# Designing an antibody Fv against a Rieske domain-containing protein

Target, a Rieske domain-containing protein from Bacteroidota: MFLSCSDNSNEYDQILPNVSVEETIFLNNPEYLDLQIVGGWAYSKGGISGIVVYHSGIDSYVAFERAAPHIRPKACSQMYVKDGLIMICPCDDSRFSILDGAPLTDGIRYAAKQYRVVVLGNTLRITNY

Starting Fv (H: heavy, L: light, each chain numbered sequentially): VH: QVQLVQSGAEVKKPGSSVKVSCKASGGTFSVHLVSWVRQAPGQGLEYLGYIWLNVGKANYNEKFKGRVTITADKSTSTAYMELSSLRSEDTAVYYCARREKPRTFGGPYPLVWGQGTMVTVSS VL: DVVMTQSPLSLPVTLGQPASISCRSSQSLVYNDGNTWLNWFQQRPGQSPRRLIYKVSNRDSGVPDRFSGSGSGTDFTLKISRVEAEDVGVYYCMQWLQPPYTFGQGTKLEIK

Predicted starting complex, target first:
Amino acid sequence: MFLSCSDNSNEYDQILPNVSVEETIFLNNPEYLDLQIVGGWAYSKGGISGIVVYHSGIDSYVAFERAAPHIRPKACSQMYVKDGLIMICPCDDSRFSILDGAPLTDGIRYAAKQYRVVVLGNTLRITNY
Amino acid sequence: QVQLVQSGAEVKKPGSSVKVSCKASGGTFSVHLVSWVRQAPGQGLEYLGYIWLNVGKANYNEKFKGRVTITADKSTSTAYMELSSLRSEDTAVYYCARREKPRTFGGPYPLVWGQGTMVTVSS
Amino acid sequence: DVVMTQSPLSLPVTLGQPASISCRSSQSLVYNDGNTWLNWFQQRPGQSPRRLIYKVSNRDSGVPDRFSGSGSGTDFTLKISRVEAEDVGVYYCMQWLQPPYTFGQGTKLEIK
């Protein structure tokens, strides 16, 4: 049967716990300076195992859960960024695009869990609502 | 794992210019923010500005506006700091520094510093 | 610009004894996110500076636990619980709240 693309939260419920996400990122803070340029990225706290934030275009940001979408959370399933382009899960070396979370490793059917990002002047708000 | 190697010491006359280089080697290339800081003999540290190596965008301390130019050559992973209209009070060790970005969430790694470049301005 | 003021500027200490360095900022270093953007740096003789502490009290990787930071708002303290010979050098506080980033004048720590 066809999978529904419009219900991603249900897709993750069997692997990833539901946690509330509400993070605020101030772009002028030293930890986040790289986010001021397109192609810049930074880790943030929050979510299950942390968040990757990426400056994808003019006033455009994406945020992904660092817990790999296909593995129940554990120490090795926290993804890290390589080359500013790829998120890698240490458990199995699976790869995900930082641009859209798409799996780059064959056999993985889940994209990285994406959070909503709202730009408010000098601030990013990251939520899962 | 990242190393920053700076150009050698320089002796300059007042009114002239100096250009110090800072070559980054090692580490994974990505977005690089290189900062410039100076230290006059027996004095504290003073911030000059920074540049993102990959895009060449710089930000300056207003104290040096019009006299400092920070540039980059991303093909060689090298940042440059040029200070013009030199005065005797510009005599200092000039440092480049880069924040090492960790592979996992946590506090930032310590700043990686170049070895320093002594610039002496004397008549 | 945010002015950072250190005290004392010279600190002779006996080996094995504690040391304490104060830093005051001309404005609050608390940002809208609740974080306080104050760092401490160490510069050993003849060496480039090294960060010891970030965000008031967090030790950087490889920094011994005899170093601790504390404070809030505008008043900050770096403490060394037991001074060792390799701790000789100049210590700087630094604000990371806003460009231009600024340093204190430095505190020269010497062994008596």

All structures and binding effects described here are predicted by computation, not measured in a laboratory.

## The heavy-chain loops

Trial 1. What does H:V31F, a larger side chain in CDR-H1, do to the starting design?

Result: Predicted affinity decreases. Neither the start nor the variant can be placed reliably on the target, so contacts cannot explain the difference. The starting design remains the running best.

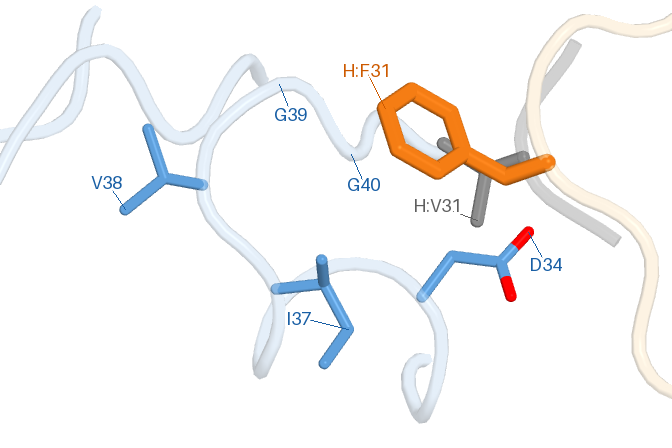
H:V31F, with the old side chain gray, the new one orange, and target Asp34 and Ile37 through Gly40 blue. Here and below, any dashes link polar atoms that lie close in one sampled model; the text counts only contacts that most of the models share.

Trial 2. What happens when H:F105Y adds a hydroxyl to a ring in CDR-H3?

Result: Predicted affinity is about the same. H:Tyr105 is modelled against target Tyr43, Ser44 and Lys45, but the start offers no dependable contacts for comparison. The edit is set aside.

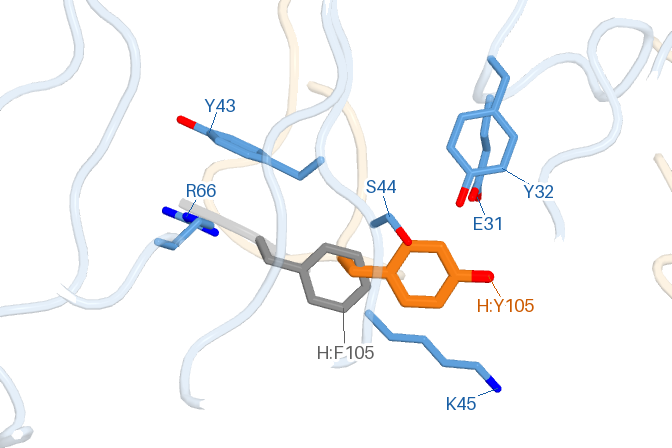
H:F105Y with target Glu31, Tyr32, Tyr43, Ser44, Lys45 and Arg66.

Trial 3. What happens when H:Y109F removes a hydroxyl from another CDR-H3 ring?

Result: Predicted affinity increases greatly, and this variant becomes the running best. The previously uncertain complex now has a defined arrangement, with H:Phe109 resting against target Glu31. The hydroxyl may have crowded this spot or been costly to withdraw from water.

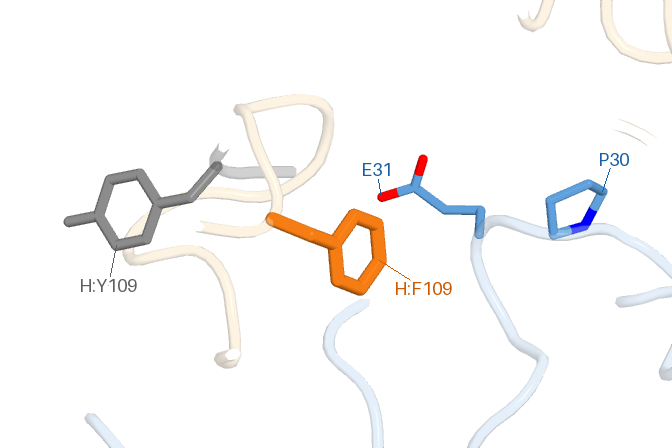
H:Y109F with target Pro30 and Glu31.

Trial 4. With H:Phe109 in place, how does H:V31F fare?

Result: There is a large decrease in predicted affinity. H:Val31 lies against target Gly40, whereas the phenylalanine variant has no reliable placement. Contact with glycine means a close approach to the target's backbone, which probably leaves too little room for a ring. Valine stays.

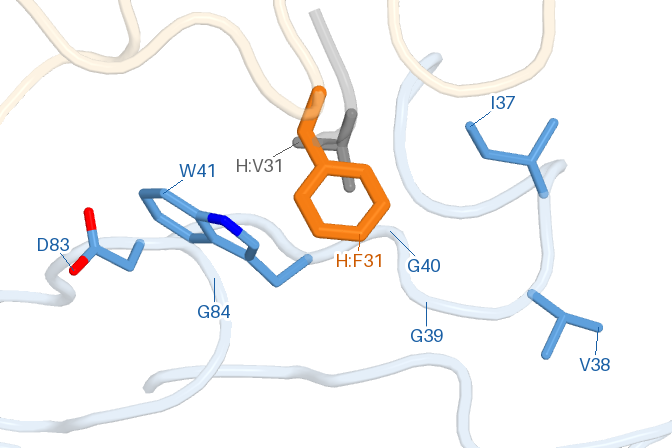
H:V31F with target Ile37 through Trp41, Asp83 and Gly84.

Trial 5. How does H:F105L, trading a CDR-H3 ring for a branched side chain, affect the design?

Result: Predicted affinity holds roughly steady, and the running best keeps phenylalanine. H:Phe105 touches target Glu31, Tyr32, Tyr43, Ser44 and Lys45, while leucine reaches only the last three. Covering that strand segment appears to supply most of what phenylalanine offers.

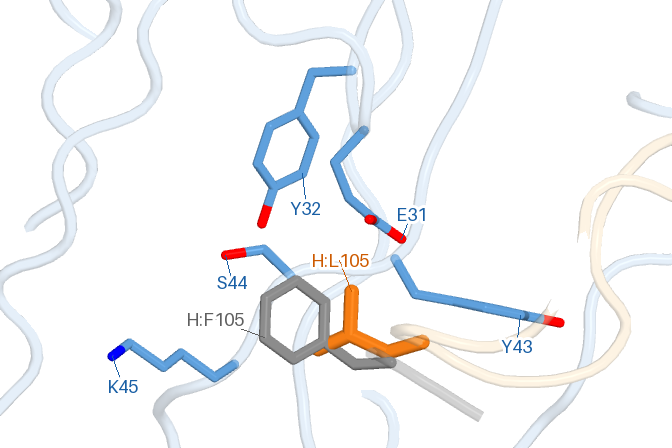
H:F105L with target Glu31, Tyr32 and Tyr43 through Lys45.

## Around target Pro30 and Glu31

Trial 6. What follows when L:W37R puts a positive charge in CDR-L1?

Result: Predicted affinity decreases sharply, so tryptophan is retained. L:Trp37 sits against target Pro30 and Glu31, and with arginine the binding arrangement becomes uncertain. Although arginine could in principle pair with glutamate, it probably replaces the aromatic face against the proline poorly.

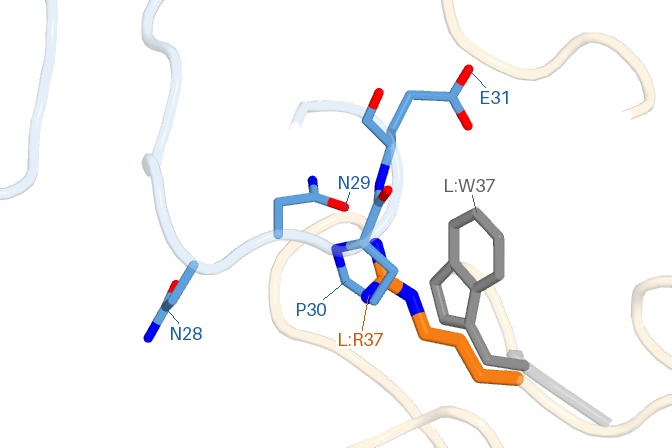
L:W37R, overlaid on the earlier design's pose, with target Asn28 through Glu31.

Trial 7. What is the effect of H:F109N, which puts a small amide in CDR-H3?

Result: The edit greatly decreases predicted affinity and is dropped. H:Phe109 leans on target Glu31, but the asparagine variant cannot be positioned with confidence. Since tyrosine also fares poorly here, the site seems to prefer a wholly nonpolar ring, despite the glutamate's charge.

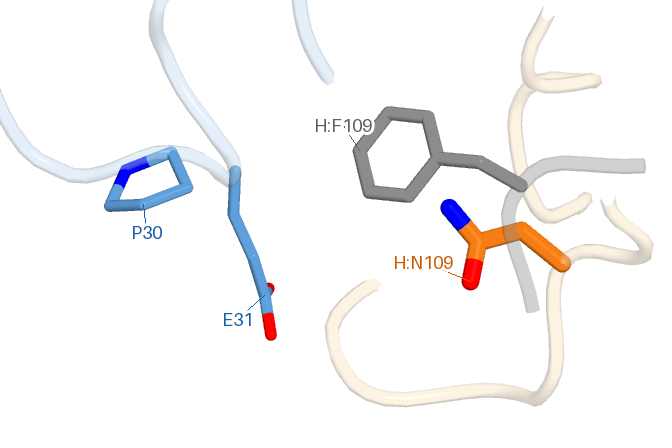
H:F109N with target Pro30 and Glu31.

## CDR-H3 and the target strand

Trial 8. What does H:F105Y do in the design carrying H:Phe109?

Result: Predicted affinity increases, and the edit joins H:Y109F in the running best. Tyrosine touches the same target residues as phenylalanine: Glu31, Tyr32, Tyr43, Ser44 and Lys45. The contacts therefore do not explain the gain, though a hydroxyl may suit these fairly polar surroundings. The same edit is neutral in trial 2, so its value depends on the residue at H:109.

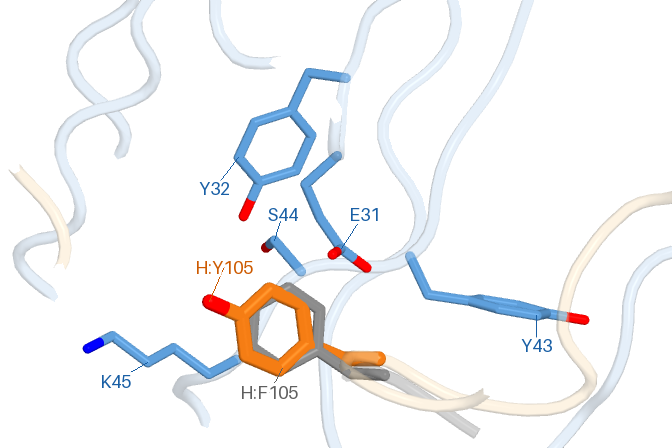
H:F105Y with target Glu31, Tyr32 and Tyr43 through Lys45.

Trial 9. How does the design respond to H:Y105P, which constrains the CDR-H3 backbone?

Result: Predicted affinity decreases steeply, and tyrosine stays. Proline still meets target Tyr43, Ser44 and Lys45 but loses Glu31 and Tyr32. Elsewhere, H:Arg99 gains a hydrogen bond to the backbone of target Pro30 and loses its salt bridge with target Asp34. Also gone are the contact of H:Leu33 with target Leu33 and the hydrogen bond from L:Tyr31 to target Asn28.

Leucine gives up the same local contacts in trial 5 at little cost. The likelier problem is therefore that proline reshapes the loop and disturbs the wider interface.

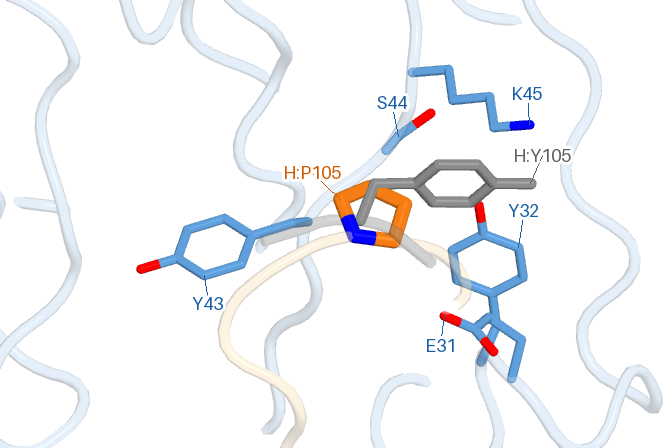
H:Y105P with target Glu31, Tyr32 and Tyr43 through Lys45.

Trial 10. What comes of H:K101W, exchanging a CDR-H3 charge for a broad ring?

Result: A large decrease in predicted affinity leaves the running best unchanged. H:Lys101 forms a salt bridge with target Asp34, lies along target Trp41 and donates a hydrogen bond to its backbone. The tryptophan variant yields no trustworthy arrangement, plausibly because a bulky, neutral ring cannot replace a flexible chain with a charged tip.

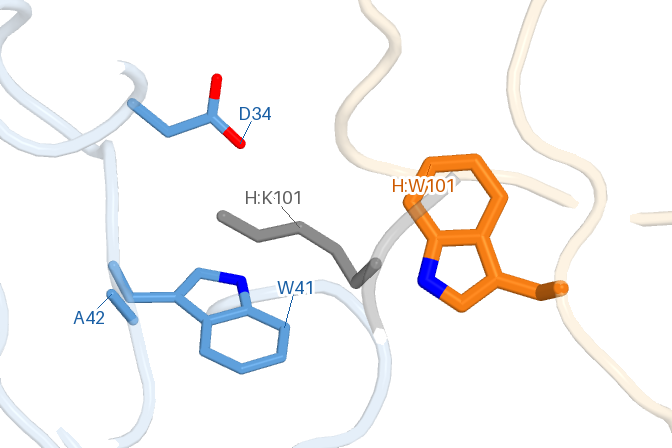
H:K101W, overlaid on the earlier design's pose, with target Asp34, Trp41 and Ala42.

## The target segment from Pro30 to Asp34

Trial 11. What changes when L:W37H puts a smaller ring in CDR-L1?

Result: Predicted affinity shows little change, and the edit is not carried forward. Histidine keeps tryptophan's contact with target Pro30 but not with Glu31. L:Trp96 now also touches that proline, while H:Gly106 loses its backbone hydrogen bond to target Glu31. These changes may offset each other. Taken with the arginine result, this suggests that an aromatic ring at L:37 matters more than its size.

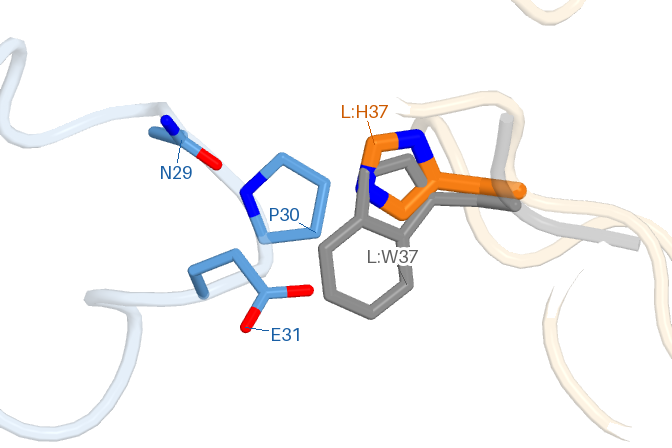
L:W37H with target Asn29, Pro30 and Glu31.

Trial 12. What does H:L33I do by moving a side-chain branch in CDR-H1?

Result: Predicted affinity decreases greatly, so leucine remains. Both side chains touch target Leu33, but with isoleucine, nearby H:Val31 no longer meets target Gly40. Branching closer to the backbone may shift the loop, although that lost contact hardly accounts for so large an effect.

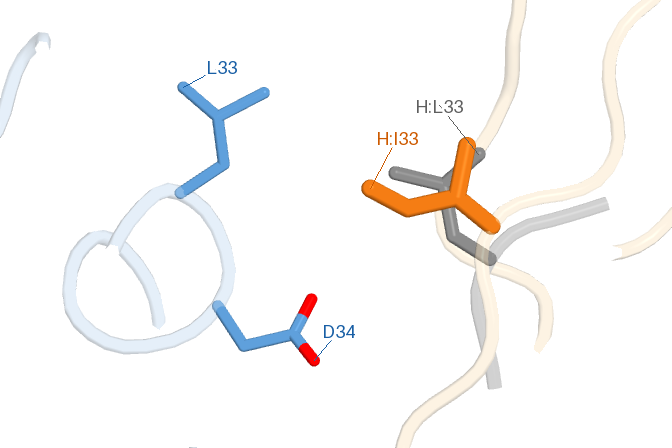
H:L33I with target Leu33 and Asp34.

Trial 13. How does H:G106L, adding a side chain in CDR-H3, fare?

Result: It sharply decreases predicted affinity, and glycine is kept. The backbone of H:Gly106 forms a hydrogen bond with target Glu31, while the leucine variant's position is unresolved. That bond disappears in trial 11 with little net effect, so crowding or the loss of a backbone shape suited to glycine seems the more likely cause.

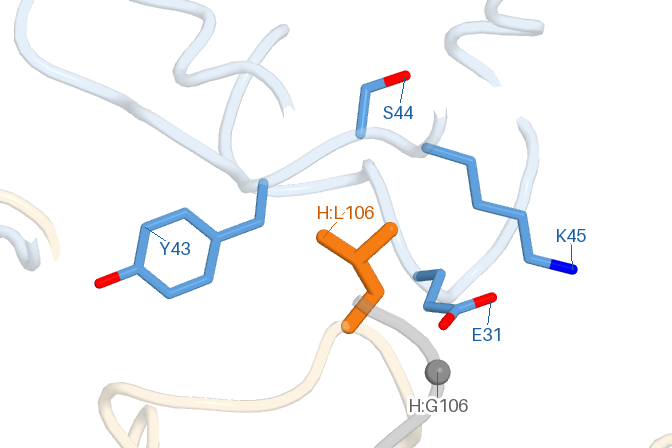
H:G106L with target Glu31 and Tyr43 through Lys45.

Trial 14. What happens when H:R99K swaps one positive CDR-H3 residue for another?

Result: Predicted affinity decreases by a wide margin, and arginine stays. H:Arg99 makes a salt bridge with target Asp34, but no reliable complex emerges with lysine. Charge alone appears insufficient, and arginine's longer reach and flat, hydrogen-bonding tip may be needed.

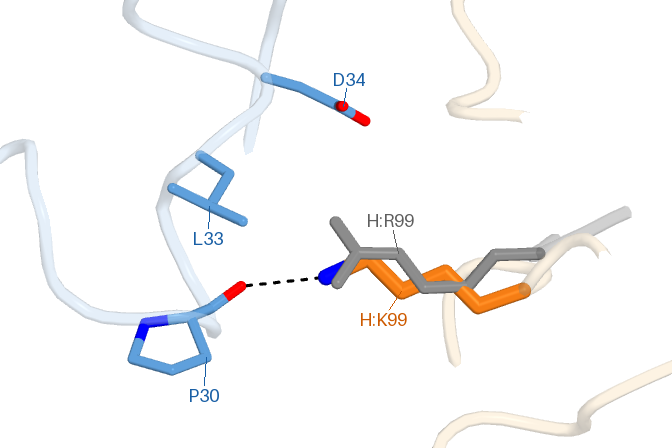
H:R99K with target Pro30, Leu33 and Asp34.

## The whole interface

The overall best design carries H:Y109F and H:F105Y: VH: QVQLVQSGAEVKKPGSSVKVSCKASGGTFSVHLVSWVRQAPGQGLEYLGYIWLNVGKANYNEKFKGRVTITADKSTSTAYMELSSLRSEDTAVYYCARREKPRTYGGPFPLVWGQGTMVTVSS VL: DVVMTQSPLSLPVTLGQPASISCRSSQSLVYNDGNTWLNWFQQRPGQSPRRLIYKVSNRDSGVPDRFSGSGSGTDFTLKISRVEAEDVGVYYCMQWLQPPYTFGQGTKLEIK

Its predicted affinity is far higher than that of the start, and its interface is modelled with moderate confidence.

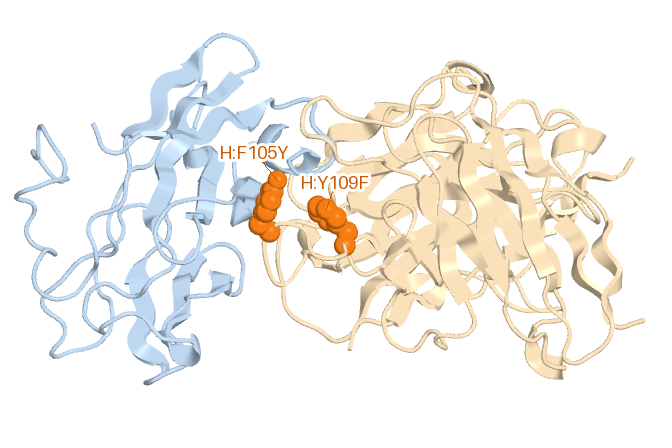
The whole final complex, with the target pale blue, the binder pale orange, and H:Tyr105 and H:Phe109 as orange spheres.

The predictions favor aromatic residues around target Pro30 and Glu31. H:109 does best with phenylalanine, and L:37 accepts tryptophan or histidine. At H:105, which also covers target Tyr43 through Lys45, tyrosine is preferred once H:Phe109 is present, with phenylalanine and leucine about level behind it.

At target Asp34, they favor the positive pair H:Arg99 and H:Lys101. Shape appears to matter nearby, with compact H:Val31 against target Gly40, H:Leu33 against target Leu33, and glycine at H:106.

Other modelled contacts remain untested by edits. H:Trp52 and H:Val55 cover target Ile37, and the tryptophan also hydrogen bonds to target Asp34. L:Tyr31 and L:Asp33 hydrogen bond to target Asn28 and Asn29, respectively, and L:Lys55 pairs with target Glu31.

The predictions argue against added bulk at H:31, H:101 and H:106, proline at H:105, polar groups at H:109 and arginine at L:37. They also favor keeping the exact side chains at H:33 and H:99, where even isoleucine for leucine or lysine for arginine greatly decreases predicted affinity.